# Editing a nanobody against a Salinivibrio four helix bundle protein

The target is a four helix bundle protein from Salinivibrio: MRFKKLKVWQSACRLSCDIYKTMRTCNDYGFKDQITRSGLSIPSNIAEGEERESVKDQLRFLNIAKSSTAELITQIYIGIEIGYIEKTAGLSWINDAETIAASIGRLSKTKQTRINEDPADYMHPDN

The starting nanobody, numbered sequentially along its chain, is: QVQLQESGGGLVQAGGSLRLSCAASGNTFSKSLMGWYRQAPGKEREFVAAITTLGFTVYADSVKGRFTISRDNAKNTVYLQMNSLKPEDTAVYYCASTNNGYWGQGTQVTVSS

Computed backbone of the complex, before any changes:
């Protein structure tokens, strides 16, 4: 599977796992459910996009993954402010999410510059 | 790999202002989570403020509304603007790249009543 070699996918998986482990003790199940879903959505959409035939579909899933980083950042910020997430741990996650969003943007730009149409010869970017 | 140098500390009267600077060397500043910590004599080092690579900020409750962290990625510099200073803000202030474990040597801030 090509997506397993993407550093952005590996980083997104690590972030999602960290959020799940930390939120295990959270008693606000609504907040826990929302933030873990947002974190999981990032690597899931990266992987699904990589398995799509058309570059247009690949870009659509990457856009969903990037939007999920913004959603996650918002939820982490709120979690910090309401005391569910320790400030320095939450900031580290926000910084990781920002890095992931930038990497998704670079991957999307690489795919955008390919000449191939649907179904496109997808070439794995160096990231 | 990253060297951090604080400056801008000093003696100031209560209610006054200071601006701390932290110059970073190294190629990874623009990707670094940067922060300020402080340590008063006989106390543990405590979190003051931090700023992410894209400028998201978080503050300790004790300084929120009075301190502002900012960064200039072109100059590899992070700043802490400290307003409405109180004697309890007296401490050595450390700049840190906490996701990489790098710390500056610290700069003394003394707030007189």
């Amino acid at each position: 599977m090509r997506f397993k070699k993407l550093k952005v996918w590996q980083s997104a998986c690590r972030l999602s796992c960290d959020i799940y482990k930390t939120m295990r003790t959270c008693n606000d199940y609504g907040f826990k459910d929302q933030i873990t879903r947002s974190g999981l959505s990032i690597p899931s959409n990266i992987a699904e996009g990589e398995e799509r035939e058309s570059v247009k579909d690949q870009l659509r899933f990457l856009n969903i993954a990037k939007s999920s980083t913004a959603e996650l950042i918002t939820q982490i910020y709120i979690g910090i402010e309401i005391g569910y997430i320790e400030k320095t741990a939450g900031l580290s996650w926000i910084n990781d999410a920002e890095t992931i969003a930038a990497s998704i943007g670079r991957l999307s730009k690489t795919k955008q510059t390919r000449i191939n149409e649907d179904p496109a010869d997808y070439m794995h970017p160096d990231n | 790999q990253v060297q951090l140098q604080e400056s801008g500390g000093g003696l100031v009267q209560a209610g006054g202002s200071l601006r701390l600077s932290c110059a970073a060397s190294g190629n990874t500043f623009s990707k670094s989570l940067m922060g300020w910590y402080r340590q008063a004599p006989g106390k543990e080092r405590e979190f003051v403020a931090a700023i992410t690579t894209l400028g998201f900020t978080v503050y300790a409750d004790s300084v929120k509304g009075r301190f502002t962290i900012s960064r200039d990625n072109a100059k590899n510099t992070v700043y802490l603007q400290m307003n409405s200073l109180k004697p309890e803000d007296t401490a050595v202030y450390y700049c840190a790249s906490t996701n990489n474990g790098y710390w500056g040597q610290g700069t003394q801030v003394t707030v007189s009543s």

All structures and effects on binding here are computed predictions, not measurements.

## 1. What does F56M do in CDR2?

It scores level with the starting design, which remains the reference. The binder's Phe56 rests against target Tyr77 and Ile94, and methionine keeps both while also reaching Ile73. A flexible, nonpolar chain can apparently stand in for the ring on this hydrophobic patch.

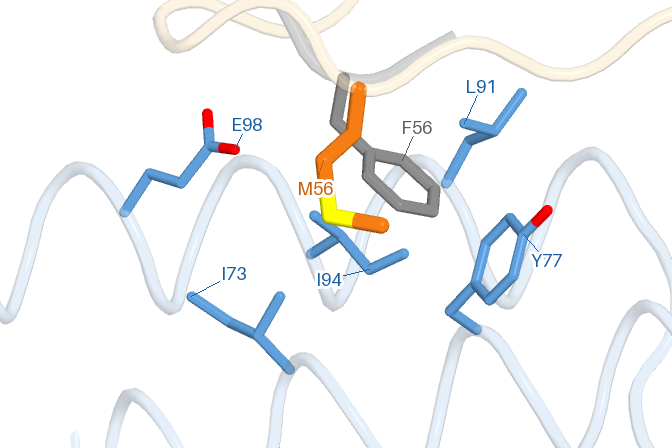
F56M near target Ile73, Tyr77 and Ile94, with the old side chain gray, the new one orange and target residues blue. Here and below, any dashes link polar atoms that lie close in one sampled model; the discussion ignores those that don't recur across predictions.

## 2. How does F56Y compare?

F56Y scores below the reference. The variant cannot be placed reliably on the target. Tyrosine adds only a hydroxyl, which may be hard to accommodate where phenylalanine meets target Tyr77 and Ile94.

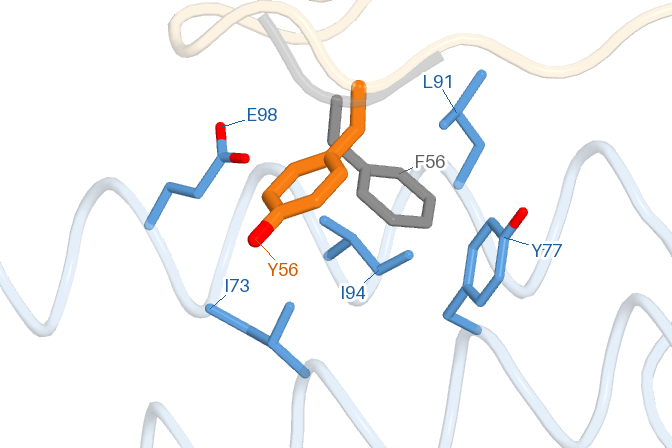
F56Y near target Ile73, Tyr77 and Ile94.

## 3. What happens with T53W and F56W together?

The pair is expected to hurt, and its binding position is uncertain. In CDR2, Thr53 hydrogen-bonds to target Asn95 through both backbone and side chain. Tryptophan removes its hydroxyl and also enlarges the ring at 56, so either edit could be responsible.

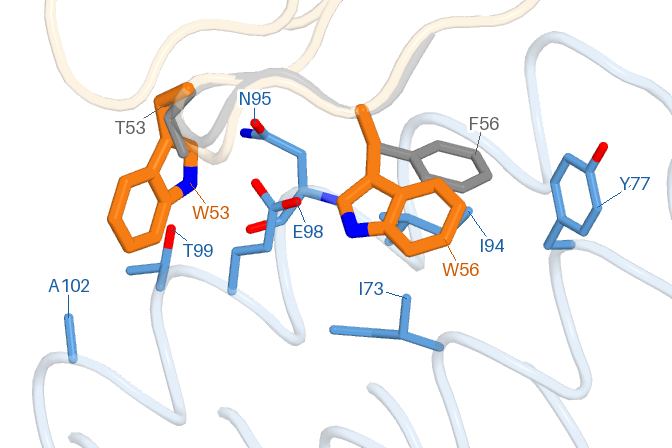
T53W and F56W laid onto the earlier design's pose, near target Tyr77, Ile94 and Asn95.

## 4. What is the effect of T52P?

It is predicted to be severely damaging. Thr52 of CDR2 nestles against target Leu91, Ile94 and Asn95 and hydrogen-bonds to Glu98. Proline cannot donate a hydrogen bond and restricts the backbone, which may explain why no convincing complex emerges.

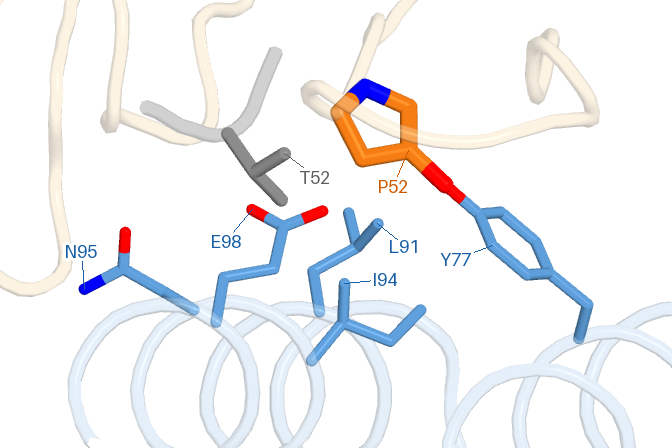
T52P near target Leu91, Ile94, Asn95 and Glu98.

## 5. How does V58I fare?

It is predicted to be tolerated, with no gain, so the reference stands. Val58 of CDR2 lies against target Lys87 and Leu91, and isoleucine extends to Tyr77 and Ile80 as well. Meanwhile, the binder's Thr53 loses its side-chain hydrogen bond to Asn95, perhaps offsetting the added contact.

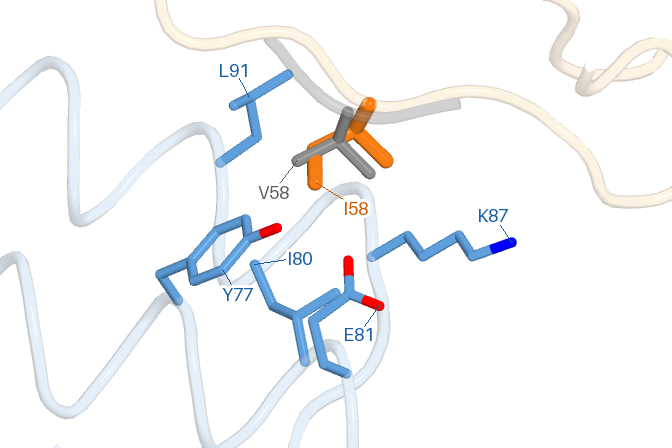
V58I near target Tyr77, Ile80, Lys87 and Leu91.

## 6. What do L33Y, T52W and L54R do together?

This variant is expected to be a much weaker binder, with no dependable docking arrangement. Leu33 in CDR1 had covered target Leu91, Ser92 and Asn95, while Thr52 and Leu54 in CDR2 met Glu98. Larger side chains plausibly crowd the target helix, though their individual effects cannot be separated.

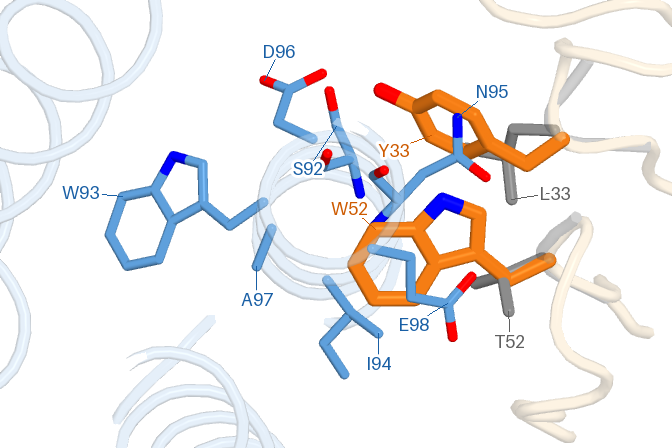
T52W and L33Y laid onto the earlier design's pose, near target Ser92, Ile94, Asn95 and Glu98.

## 7. What about V58A?

V58A outperforms the reference in silico and takes its place. Alanine touches target Lys87 and Leu91, just as valine did. Since isoleucine's extra reach brought no gain, a methyl group seems sufficient here, and it may let the neighboring backbone settle more comfortably.

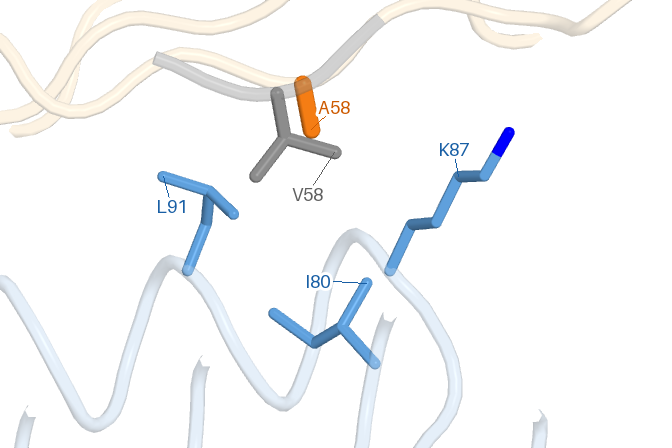
V58A near target Ile80, Lys87 and Leu91.

## 8. How do S32T, L33H and T52R combine?

Together they score far below the reference, leaving the binder's placement unresolved. Ser32 in CDR1 only grazed target Asn95, but Leu33 and Thr52 both leaned on Leu91. Polar histidine and long, charged arginine probably suit that surface poorly, although no edit is tested alone.

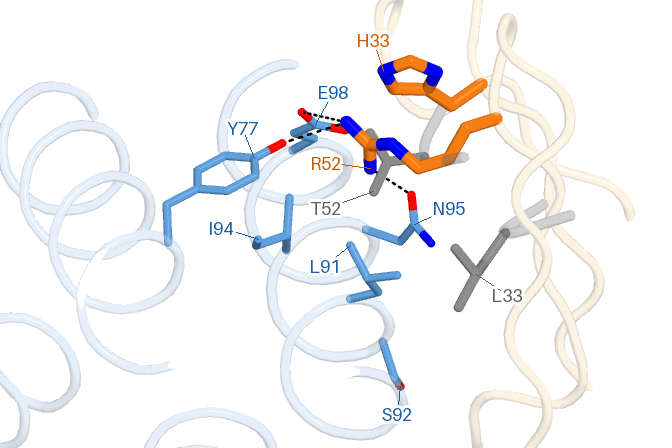
T52R and L33H near target Leu91, Asn95 and Glu98.

## 9. What follows from T57L and T98V?

The pair is expected to help, and both edits enter the reference. Position 57 in CDR2 only brushes target Leu91, before and after, while the binder's position 98 in CDR3 has no lasting contact either way. The contacts do not explain the gain or show which edit supplies it.

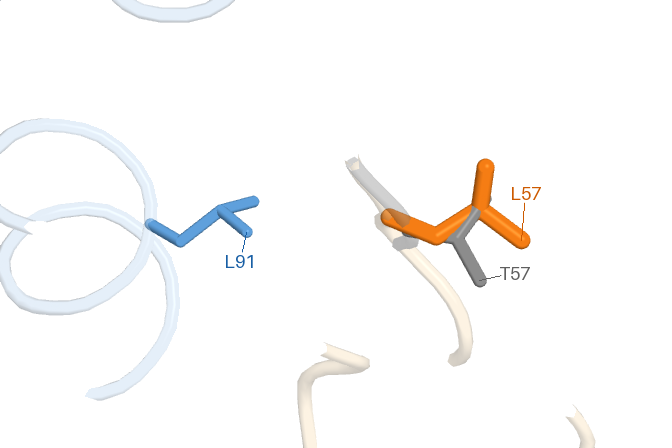
T57L near target Leu91.

## 10. What does L54G change?

The design scores about the same, and the reference keeps Leu54. Glycine gives up leucine's side-chain contact with target Glu98 but preserves the backbone hydrogen bond to it. The backbone therefore seems to do the useful work at this CDR2 position.

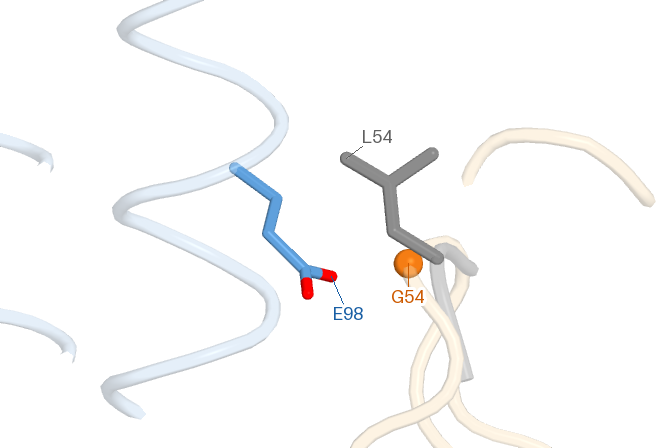
L54G near target Glu98.

## 11. How does N99Y perform in CDR3?

It underperforms badly in silico. The binder's Asn99 makes only glancing contact with target Asn95, yet with tyrosine the complex is no longer predicted with confidence. The ring may not fit, though such light contact explains little about so large a drop.

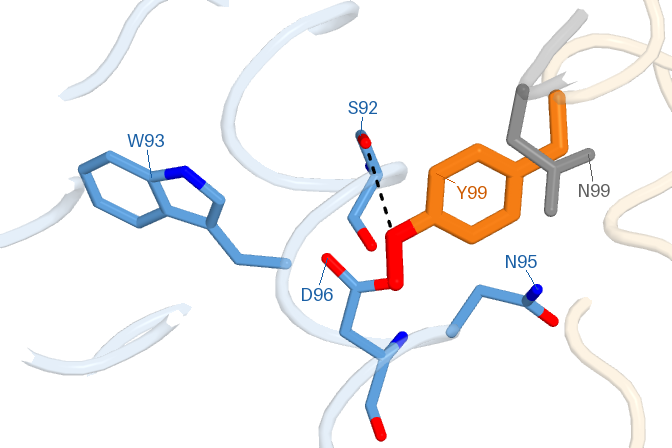
N99Y near target Ser92, Asn95 and Asp96.

## 12. What is the outcome of F56L?

F56L is predicted to be highly damaging. Phe56 now spans target Ile73, Tyr77 and Ile94, whereas the leucine variant finds no clear position. Methionine was tolerated on the starting design, so shape and reach probably matter as well as hydrophobicity, and shorter, branched leucine may fill the patch poorly.

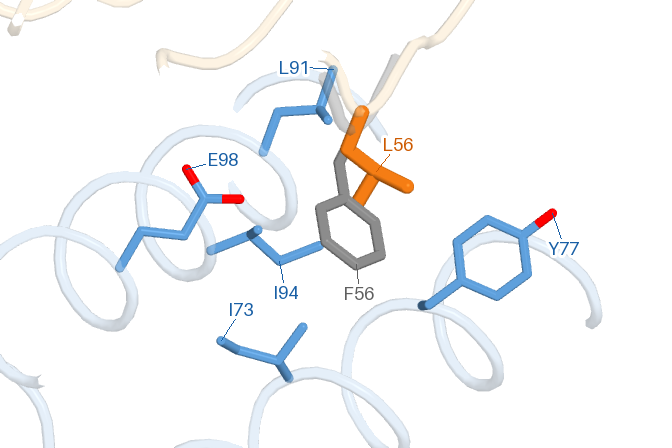
F56L near target Ile73, Tyr77 and Ile94.

## 13. What does T28I do in CDR1?

It scores above the reference and is carried forward. Neither threonine nor isoleucine stays in contact with the target. An effect on the loop's shape is possible, but the contacts offer no explanation.

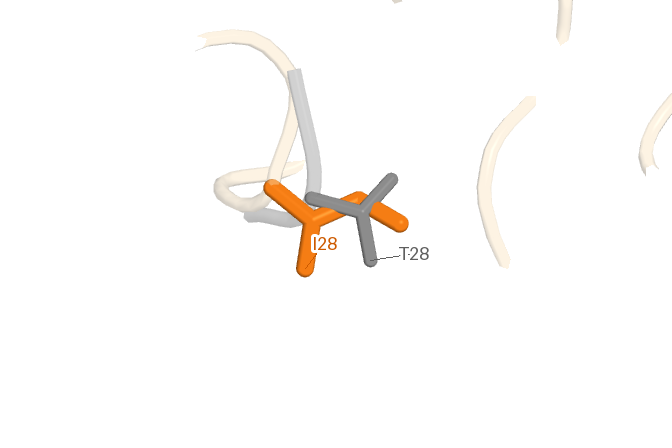
T28I, with no target residue close enough to be drawn.

## 14. How do A50Y, L54M and F56L fare as a set?

These CDR2 edits are expected to hurt greatly, and they yield no trustworthy complex. F56L already caused a large drop alone and could account for this one. Tyrosine may also be cramped where Ala50 skims target Leu91, while the effect of methionine beside Glu98 remains unknown.

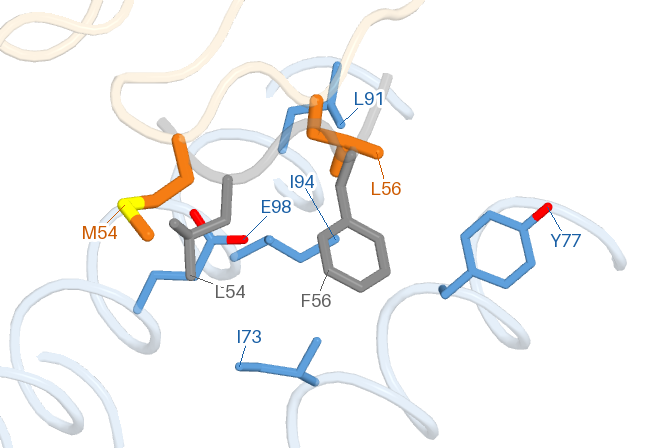
F56L and L54M near target Tyr77, Ile94 and Glu98.

## 15. What comes of A50P with N99D?

The variant scores far below the reference, with its docking in doubt. The binder's Ala50 and Asn99 had only light contact with target Leu91 and Asn95, respectively. Proline could distort the strand entering CDR2, or aspartate's charge could be unwelcome near this acidic stretch of the target.

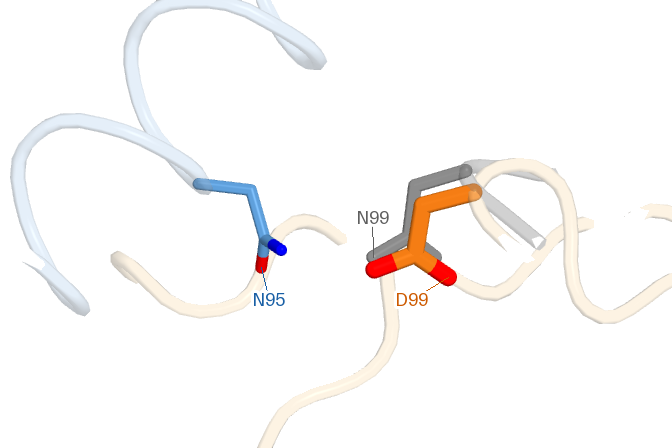
N99D laid onto the earlier design's pose, near target Asn95.

## 16. What is the result of L54G, Y59I and N100R?

This variant is expected to be a stronger binder and becomes the reference. In CDR2, Gly54 and Ile59 keep their predecessors' backbone hydrogen bonds to target Glu98 and Lys87, and Thr53 regains its side-chain bond to Asn95, which may contribute. Position 100 in CDR3 still has no persistent contact. L54G alone was neutral earlier, and no single edit can be credited.

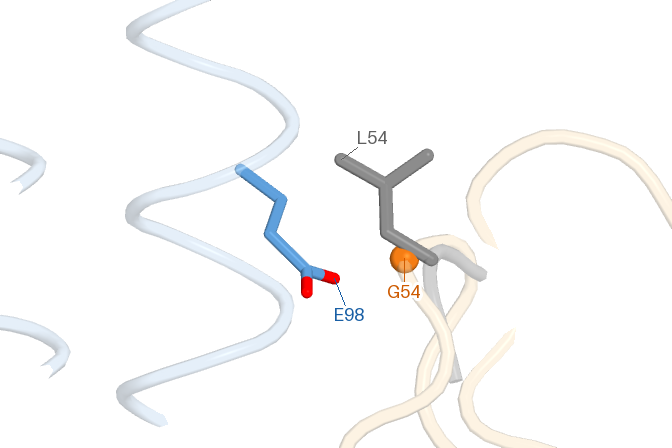
L54G near target Glu98.

## 17. What happens with L33Y and A58V?

They underperform by a wide margin in silico, and the binder's position becomes unreliable. Restoring valine beside target Lys87 and Leu91 undoes an earlier gain, but valine was compatible with the starting complex. Suspicion thus falls more on tyrosine, which may overfill Leu33's place against Leu91, Ser92 and Asn95.

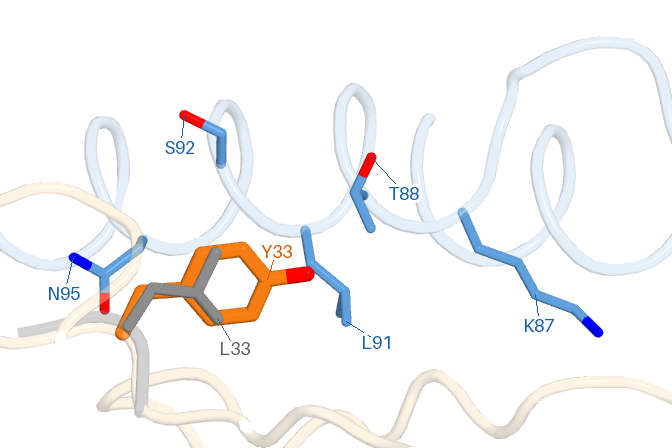
L33Y laid onto the earlier design's pose, near target Leu91, Ser92 and Asn95.

## 18. How do A50I, T52S and A58F perform?

The combination is predicted to be very damaging. Ile50 presses more fully on target Leu91 and Phe58 adds Ile80, but Ser52 lets go of Leu91 and Ile94 while keeping Asn95 and the bond to Glu98.

Elsewhere, the binder's Phe47 leaves target Thr88, and Ile59 loses its backbone bond to Lys87. Binder Lys31 also moves away from the like charge of target Arg106, evidently too little to compensate. The added bulk may shift the whole binder, though the edits' separate roles are unknown.

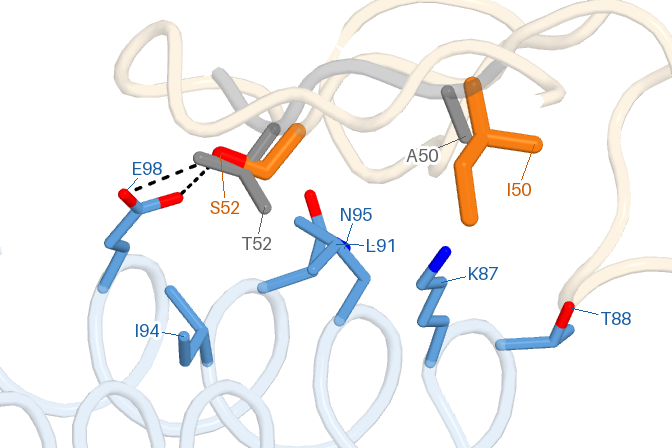
T52S and A50I near target Leu91, Ile94 and Glu98.

## What does this target want from a binder?

The best design comes from trial 16 and scores far above the start. It carries T28I, L54G, T57L, V58A, Y59I, T98V and N100R, and its interface is confidently predicted.

Its sequence is: QVQLQESGGGLVQAGGSLRLSCAASGNIFSKSLMGWYRQAPGKEREFVAAITTGGFLAIADSVKGRFTISRDNAKNTVYLQMNSLKPEDTAVYYCASVNRGYWGQGTQVTVSS

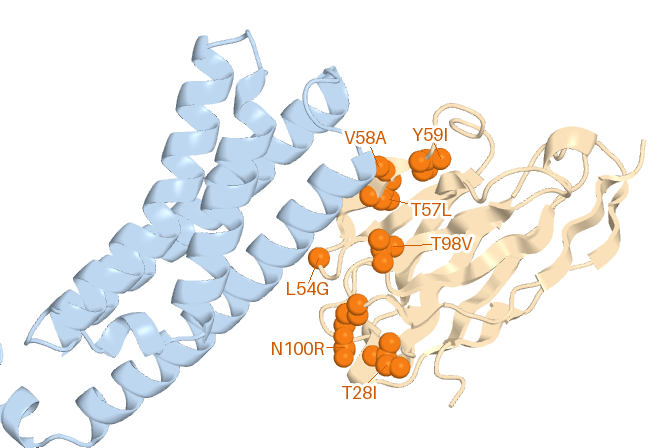
The final complex, with the target pale blue, the binder pale orange and side chains that differ from the start as orange spheres.

The predictions favor a close fit to the target's helices, made mostly by CDR2. Binder position 56 suits phenylalanine, or methionine as tested on the starting design, against target Ile73, Tyr77 and Ile94. Around target Leu91, they favor Leu33, Thr52 and small alanines at 50 and 58.

Polar contacts hold both ends of the site. Binder Thr52, Thr53 and the backbone of 54 hydrogen-bond to target Glu98, with no side chain needed at 54, while Thr53 and the Lys31 backbone bond to Asn95. Target Lys87 takes a backbone bond from binder Ile59 and a salt bridge from framework Asp61, and framework Phe47 covers neighboring Thr88.

The predictions argue against proline at binder position 52, tyrosine or leucine at 56, and tyrosine at 99. Bulkier residues at 33, 50, 52 and 53 also look risky, though they appear only in combinations. Gains came from trimming position 58 and from variants editing residues with little or no side-chain contact, so the predictions favor preserving the central contacts while exploring their surroundings.